# Side-chain changes in a nanobody against ubiquitin-conjugating enzyme E2 Z

A lone tryptophan marks this binding site, sitting in a loop alongside helices that display methionine, isoleucine and serine. The target was ubiquitin-conjugating enzyme E2 Z from an Opitutae bacterium, and the binder was a 117-residue nanobody. All structures and outcomes here came from computation rather than experiment.

Target: MSKNAAKRIMQKDMKVIQTMDLQDMGIHIEFNEENIQQAVAMIIGPKDSVYSNGVLFFKITFPNDYPFSPPKVSYISRGSNRIHPNLYTGYAKDNYLGKVCLSILGTWSGPSWTTIMDVSSVLISIQSLLDNNPLDHEPGFSGKITPTHTSYKKVVEYEKYKTLIIKNIFDIPEEFMCFKGLIEEHYDKCKHEISDSLKDKKNINVTTSVYRINSTLNYEYICNKLKI

Starting nanobody: QVQLQESGGGLVQAGGSLRLSCAASGSIFSKSLMGWYRQAPGKQRELVAVIYREHTAYADSVKGRFTISRDNAKNTVYLQMDSLRPEDTAVYYCNAFVYGQDVPQYWGQGTQVTVSS

Predicted starting complex, target first:
């Protein structure tokens, strides 16, 4: 059973990643050489999103009956505020691993996993969630522009700087050090855009009923950490 | 609902060419993996080609002979089939996956391709 999962990963998943050139899309994956049923992934937030230039980390475990069951995917949260309805904050009781909610992972309602899918299907789907209206993905909030949508977007934007940039670029978790060179190259390309985007940001307090957030968005702290 | 409509199938002599079209209702292309599958009598449905944005992949049996492409303005995906062989005889199905938190999958009803020797 485990030999069949590893064979499928080598014969299809690894080849699809190369052929589709996921790196140009800002999607990177590294398989554990001693156990290729374990992998780590890095996704760059899309340019036209509130996540732009942010770095997200994921852990992936392939089941022994892969591809008949989907991979298990965990989000590596670096902060206490949820940054997306489908990417849960991890807590100590869960070893700081956050749930990733997709129908194809069996963690969300909708169409199930099929054997013609591969890990690229999962990673592309996660990146597609990262848009400019994150609360639209929460049931009951789709297609609206409310004060709650606006407030949550402000929280997500702040968490992008605090966790997806400061922590993930400058304090890379040990398991993700394989991406260090790619992360440095990424930051070198986008550091001026990041600096410009912070130019007129002010400290504010935000409270939202969704996820019961009450946070100070401390942009002075952000600018100090980034030496701006 | 998304609907997929294939066209362009038919009878062709070995060595000939055929172009399949798959028109999609609605604007789904930016987040869609579009592709072609085929099923010969007594066999399982198999992948032929897929396209996502500028990226394509092909089954080994058709690489170099078939080309998948798309026209975003027309919401249409094409499969250009050259150097056809009797082994390419099958019903060809258009398929789409729409990436997101729920990943719906759509299938066309199929179009017959028959390659005579």
């Amino acid at each position: 059973m485990s030999k069949n999962a590893a064979k499928r990963i080598m014969q299809k998943d690894m080849k699809v990643i190369q052929t589709m050139d996921l790196q140009d899309m800002g999607i990177h994956i590294e398989f554990n050489e001693e156990n290729i049923q374990q992998a780590v992934a890095m996704i760059i937030g899309p340019k036209d999103s509130v996540y732009s230039n942010g770095v997200l980390f994921f852990k992936i475990t392939f089941p022994n009956d892969y591809p008949f069951s989907p991979p298990k995917v965990s989000y590596i949260s670096r902060g206490s505020n949820r940054i997306h309805p489908n990417l849960y904050t991890g807590y100590a009781k869960d070893n700081y691993l956050g749930k990733v909610c997709l129908s194809i992972l069996g963690t969300w309602s909708g169409p199930s996993w099929t054997t013609i899918m591969d890990v690229s299907s999962v990673l592309i789907s996660i990146q597609s969630l990262l848009d400019n209206n994150p609360l639209d993905h929460e049931p009951g909030f789709s297609g609206k522009i409310t004060p709650t949508h606006t407030s949550y977007k402000k929280v997500v934007e702040y968490e992008k700087y605090k966790t997806l940039i400061i922590k993930n670029i400058f304090d890379i978790p040990e398991e993700f050090m394989c991406f260090k060179g790619l992360i440095e190259e990424h930051y070198d390309k986008c550091k001026h855009e990041i600096s410009d985007s912070l130019k007129d940001k002010k400290n504010i307090n935000v409270t939202t009923s969704v996820y019961r957030i009450n946070s100070t968005l401390n942009y002075e702290y952000i600018c100090n950490k980034l030496k701006i | 609902q998304v609907q997929l409509q294939e066209s362009g199938g038919g009878l062709v002599q070995a060595g000939g060419s055929l172009r399949l079209s798959c028109a999609a209702s609605g604007s789904i292309f930016s987040k869609s993996l579009m592709g072609w599958y085929r099923q010969a009598p007594g066999k399982q449905r198999e992948l032929v080609a897929v396209i996502y944005r500028e990226h394509t992949a092909y089954a080994d049996s058709v690489k170099g002979r078939f080309t998948i492409s798309r026209d975003n303005a027309k919401n249409t995906v094409y499969l250009q089939m050259d150097s056809l062989r009797p082994e390419d005889t099958a019903v060809y199905y258009c398929n789409a996956f729409v990436y997101g938190q729920d990943v719906p999958q759509y299938w066309g009803q199929g179009t017959q391709v028959t390659v005579s020797s």

Numbering runs sequentially along each chain, without an antibody scheme. Every change was made to the working design, the best nanobody so far.

## 1. G100E

In CDR3, G100 hydrogen-bonded through its backbone to target S128. In silico, G100E left affinity about the same and was not kept. Glutamate lost that bond and only grazed target L102, S128 and L129. Gains elsewhere, including a hydrogen bond from binder H55 to target D24, may have compensated.

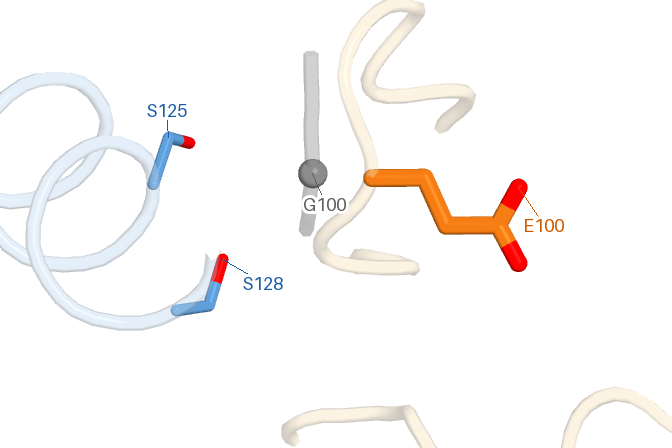
G100E near target S125 and S128, with the old residue gray, the new one orange and the target's residues blue. The close-ups each come from a single predicted structure, whose polar contacts are dashed; the text goes by what most predictions agree on, which may be fewer bonds.

## 2. V103G

V103, also in CDR3, lay against target I104 and made a backbone hydrogen bond to target S103. Predictions placed V103G below the working design. No reliable bound structure emerged, but glycine probably sacrificed hydrophobic contact and loosened the loop.

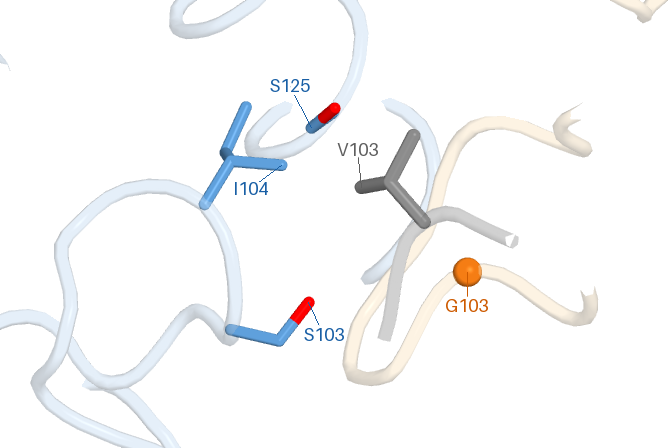
V103G with target S103, I104 and S125.

## 3. R53K

R53 in CDR2 had no consistent partner on the target. R53K was predicted to bind neither more tightly nor more loosely, so arginine stayed. Lysine kept the positive charge and likewise found no lasting contact.

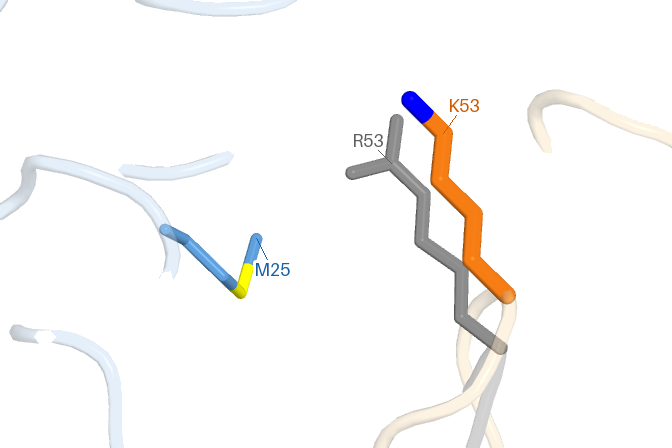
R53K beside target M25.

## 4. Y99F+D102T

In CDR3, Y99 rested on target S121, I124 and S125, while D102 skimmed target S103 and S109 through P111. Relative to the working design, Y99F+D102T was computed to disfavor complex formation. Its placement on the target was uncertain, and neither change could be blamed individually.

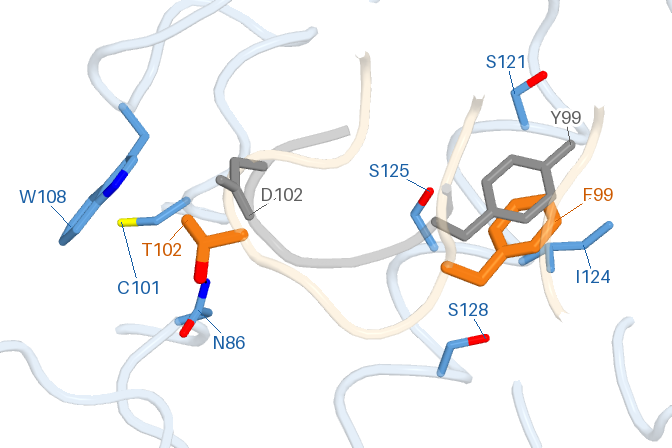
Y99F+D102T with target residues including W108, S121, I124 and S125.

## 5. G100S+V103K

Binder G100 and V103 made backbone hydrogen bonds to target S128 and S103, respectively, and the valine also touched target I104. With G100S+V103K, the nanobody was expected to grip the target worse. There was no dependable structure to inspect. A charged lysine may have suited the isoleucine poorly, although the serine could also have contributed.

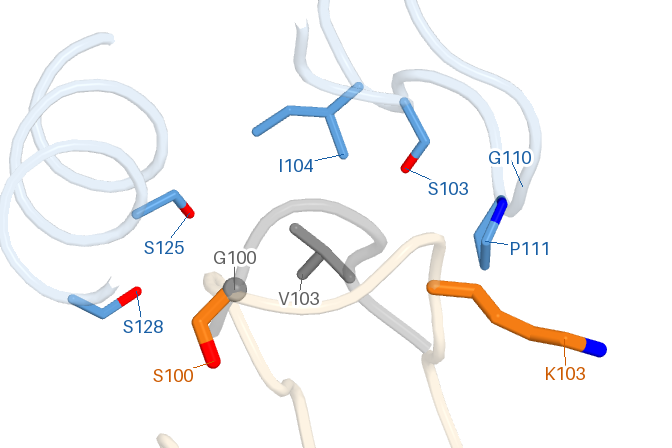
G100S+V103K laid onto the earlier design's pose, near target S103, I104 and S128.

## 6. Y52M

Y52 in CDR2 sat against a hydrophobic patch formed by target M20, M25 and I124. In silico, Y52M lowered affinity, leaving the starting nanobody as the working design. The new contacts could not be assigned with confidence, but a flexible methionine plausibly covered the patch less well than a rigid ring.

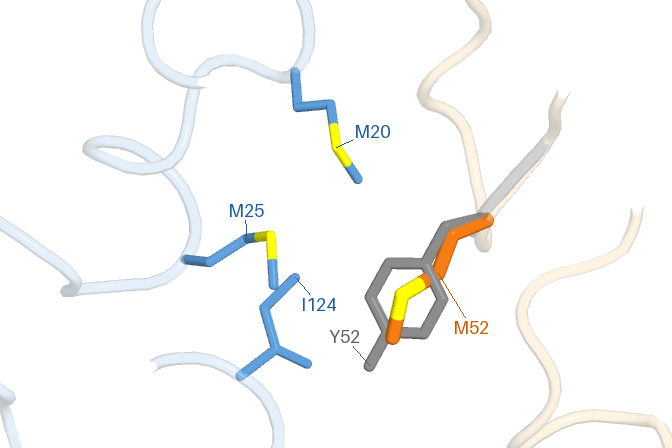
Y52M laid onto the earlier design's pose, with target M20, M25 and I124.

## 7. Y99L

Binder Y99 lay along the target helix carrying S121, I124 and S125. Predictions placed Y99L far above the working design, and it was carried forward. Leucine contacted target I124, S125 and S128. Binder P104 gained contact with target P111, while binder G100 lost its hydrogen bond. The compact aliphatic side chain probably fitted this helix better than the bulky tyrosine.

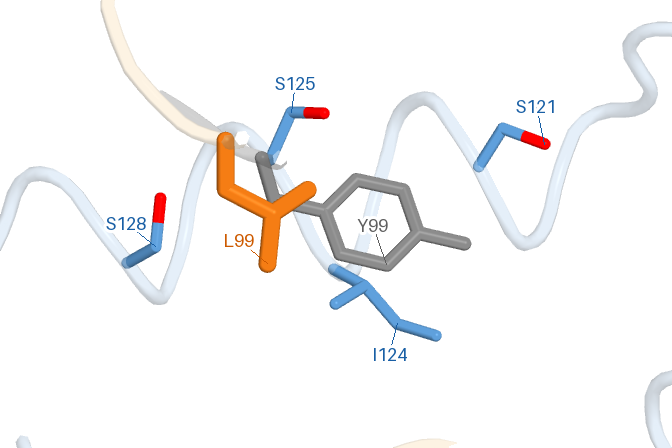
Y99L against target S121, I124, S125 and S128.

## 8. A57S+Y58S

In CDR2, A57 touched target T19 and M20, while Y58 only brushed T19. In the models, A57S+Y58S seemed to favor complex formation, and both changes joined the working design.

Binder S57 kept the contact with target M20 and hydrogen-bonded to the backbone of target T19, which binder S58 still hardly reached. Binder L47 now met both target residues, and binder R53 formed a salt bridge with target D48. Some contacts disappeared, including a salt bridge from binder D60 to target K15. The new hydrogen bond was a plausible benefit, though neither change was tried alone.

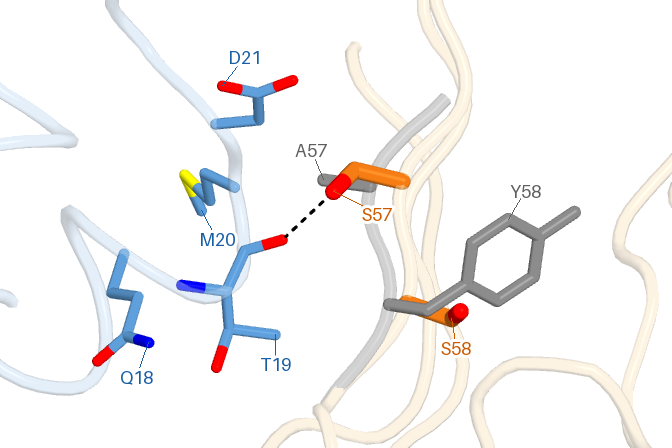
A57S+Y58S near target Q18 through D21, with the old binder laid onto the new pose.

## 9. F97Y+V103I

F97 in CDR3 leaned on target M117 and S121, and binder V103 engaged target S103 and I104. With F97Y+V103I, the predicted grip was about the same, and the pair was dropped. Both residues kept those contacts, and isoleucine also reached target L102. Losses nearby, such as the contact of binder L99 with target I124, may have offset that gain.

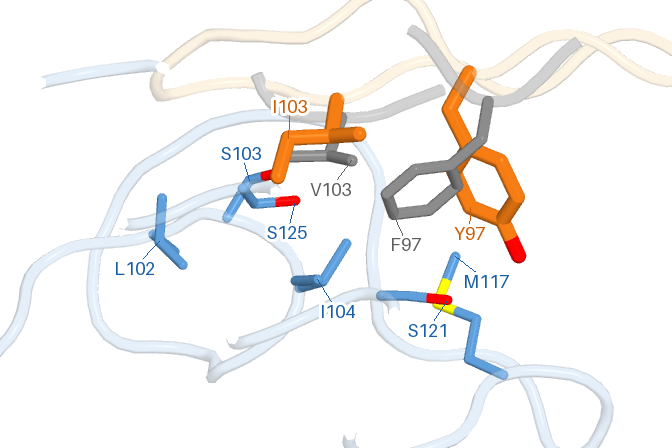
F97Y+V103I with target L102, S103, I104, M117 and S121.

## 10. M34V+P104E

M34 in CDR1 had no stable target contact, whereas P104 in CDR3 rested on target P111. With M34V+P104E, the nanobody was expected to grip better, and it became the working design.

Binder V34 remained out of contact and binder E104 merely grazed the target proline, so their own contacts did not explain the gain. The interface may have settled differently, since binder Y52, L99 and Q105 picked up contacts with target I124, S125 and M117, respectively.

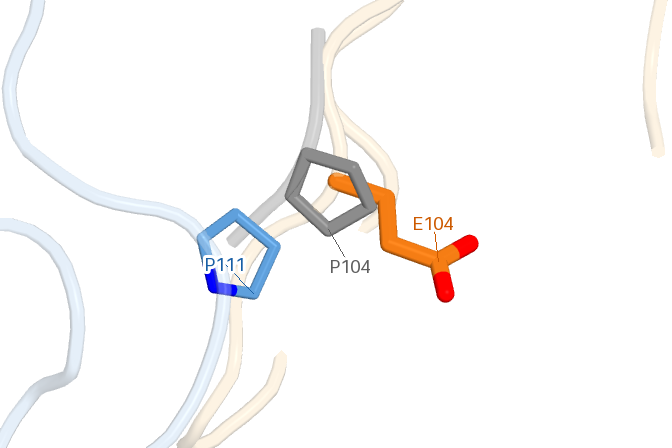
P104E beside target P111.

## 11. S57M

Binder S57 hydrogen-bonded to the backbone of target T19 and touched target M20. In silico, S57M lowered affinity sharply. Methionine touched both residues but lost the bond, and binder L47, H55 and D60 each lost an interaction. The longer side chain probably crowded a close approach to the helix.

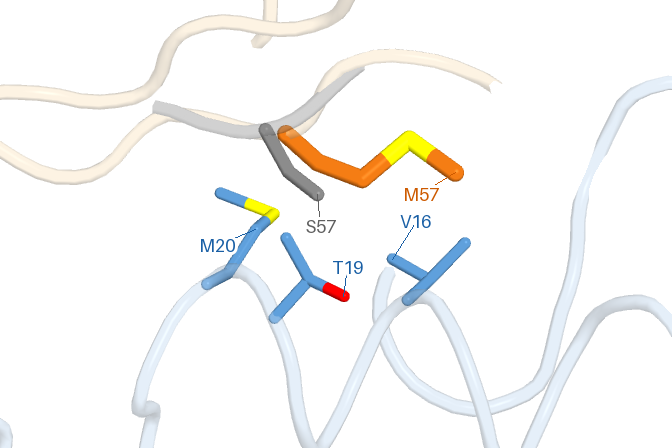
S57M near target V16, T19 and M20, with the old binder laid onto the new pose.

## 12. Y52F+H55I

In CDR2, Y52 contacted target M25 and I124. Its neighbor H55 hydrogen-bonded to the backbone of target M20 and lay against target D21, D24 and M25. Predictions put Y52F+H55I far below the working design.

Phenylalanine preserved the ring's contacts, but isoleucine retained only target M25. Losing a polar partner beside two aspartates was the likelier cause, despite a new bond from binder S57 to target D21. A cost from removing the tyrosine hydroxyl could not be excluded.

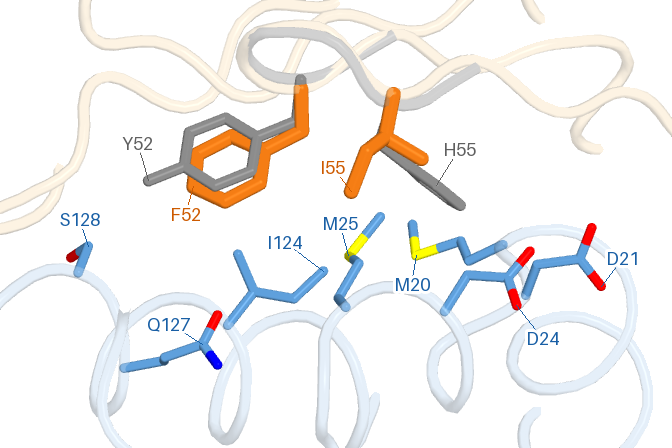
Y52F+H55I with target M20, D21, D24, M25 and I124.

## 13. F97L

The ring of binder F97 touched target M117 and S121. F97L was predicted to make a tighter binder and was adopted. Leucine kept only the serine contact, so no added interaction accounted for the improvement. A smaller hydrophobic group may simply have been easier to accommodate.

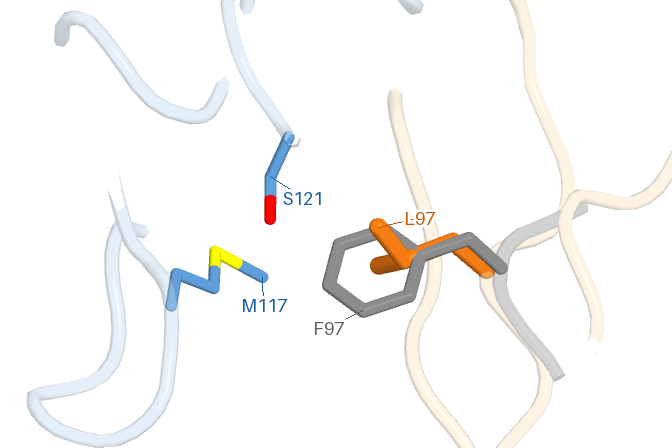
F97L beside target M117 and S121.

## 14. D102N

Binder D102 lightly touched target S103 and the target loop from W108 to P111. In the models, D102N seemed to leave complex formation unaffected, so aspartate stayed. Asparagine added a hydrogen bond to the backbone of target S109, perhaps worth little more than the bonds to water it replaced.

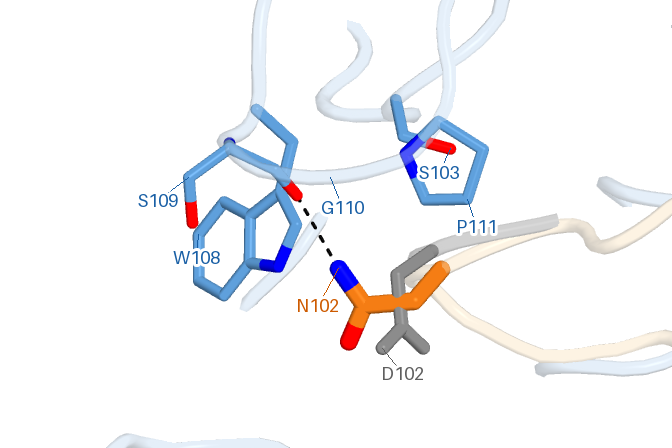
D102N with target S103 and W108 through P111.

## 15. S57Q+A59L

In CDR2, S57 bonded to the backbone of target T19 and touched target M20, while A59 scarcely reached T19. With S57Q+A59L, the predicted grip was far worse.

Glutamine touched both target residues and hydrogen-bonded to target D21, but lost the backbone bond. Leucine remained peripheral, and binder D60 lost its bond to target Q18. The resemblance to S57M suggested too much length at position 57, although A59L may have shared the blame.

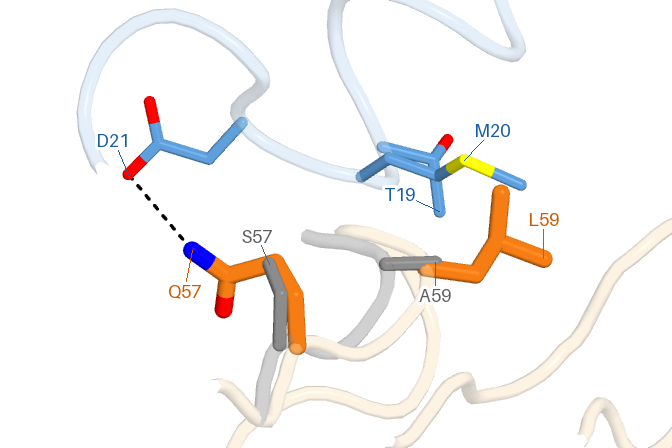
S57Q+A59L near target T19, M20 and D21.

## What this target wants from a binder

The best design carried M34V+A57S+Y58S+F97L+Y99L+P104E. It was predicted to bind far better than the start, with a confidently modelled interface.

Final nanobody: QVQLQESGGGLVQAGGSLRLSCAASGSIFSKSLVGWYRQAPGKQRELVAVIYREHTSSADSVKGRFTISRDNAKNTVYLQMDSLRPEDTAVYYCNALVLGQDVEQYWGQGTQVTVSS

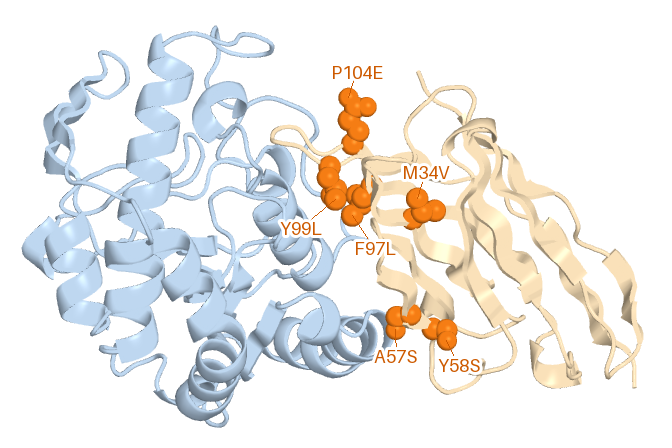
The final complex, with the target pale blue, the binder pale orange and side chains that differ from the start as orange spheres.

Against the target helix from S121 to S128, the predictions favored leucine over aromatic residues at binder positions 97 and, especially, 99. Nearby, binder Q101, which was never varied, hydrogen-bonded to target N86, S103 and H137 and lay against the target tryptophan, W108. Binder position 103 suited valine, and perhaps isoleucine, beside target I104. Designs with glycine or lysine there ranked lower.

Around target T19 to M25, the predictions favored an aromatic ring at binder position 52, a hydrogen-bonding histidine at 55 and a small serine at 57, with binder L33, L47 and V50 gathered around target M20. They argued against long side chains at 57 and, less certainly, a purely hydrophobic residue at 55. Across the site, the models appeared to reward side chains sized to fit more than extra contacts.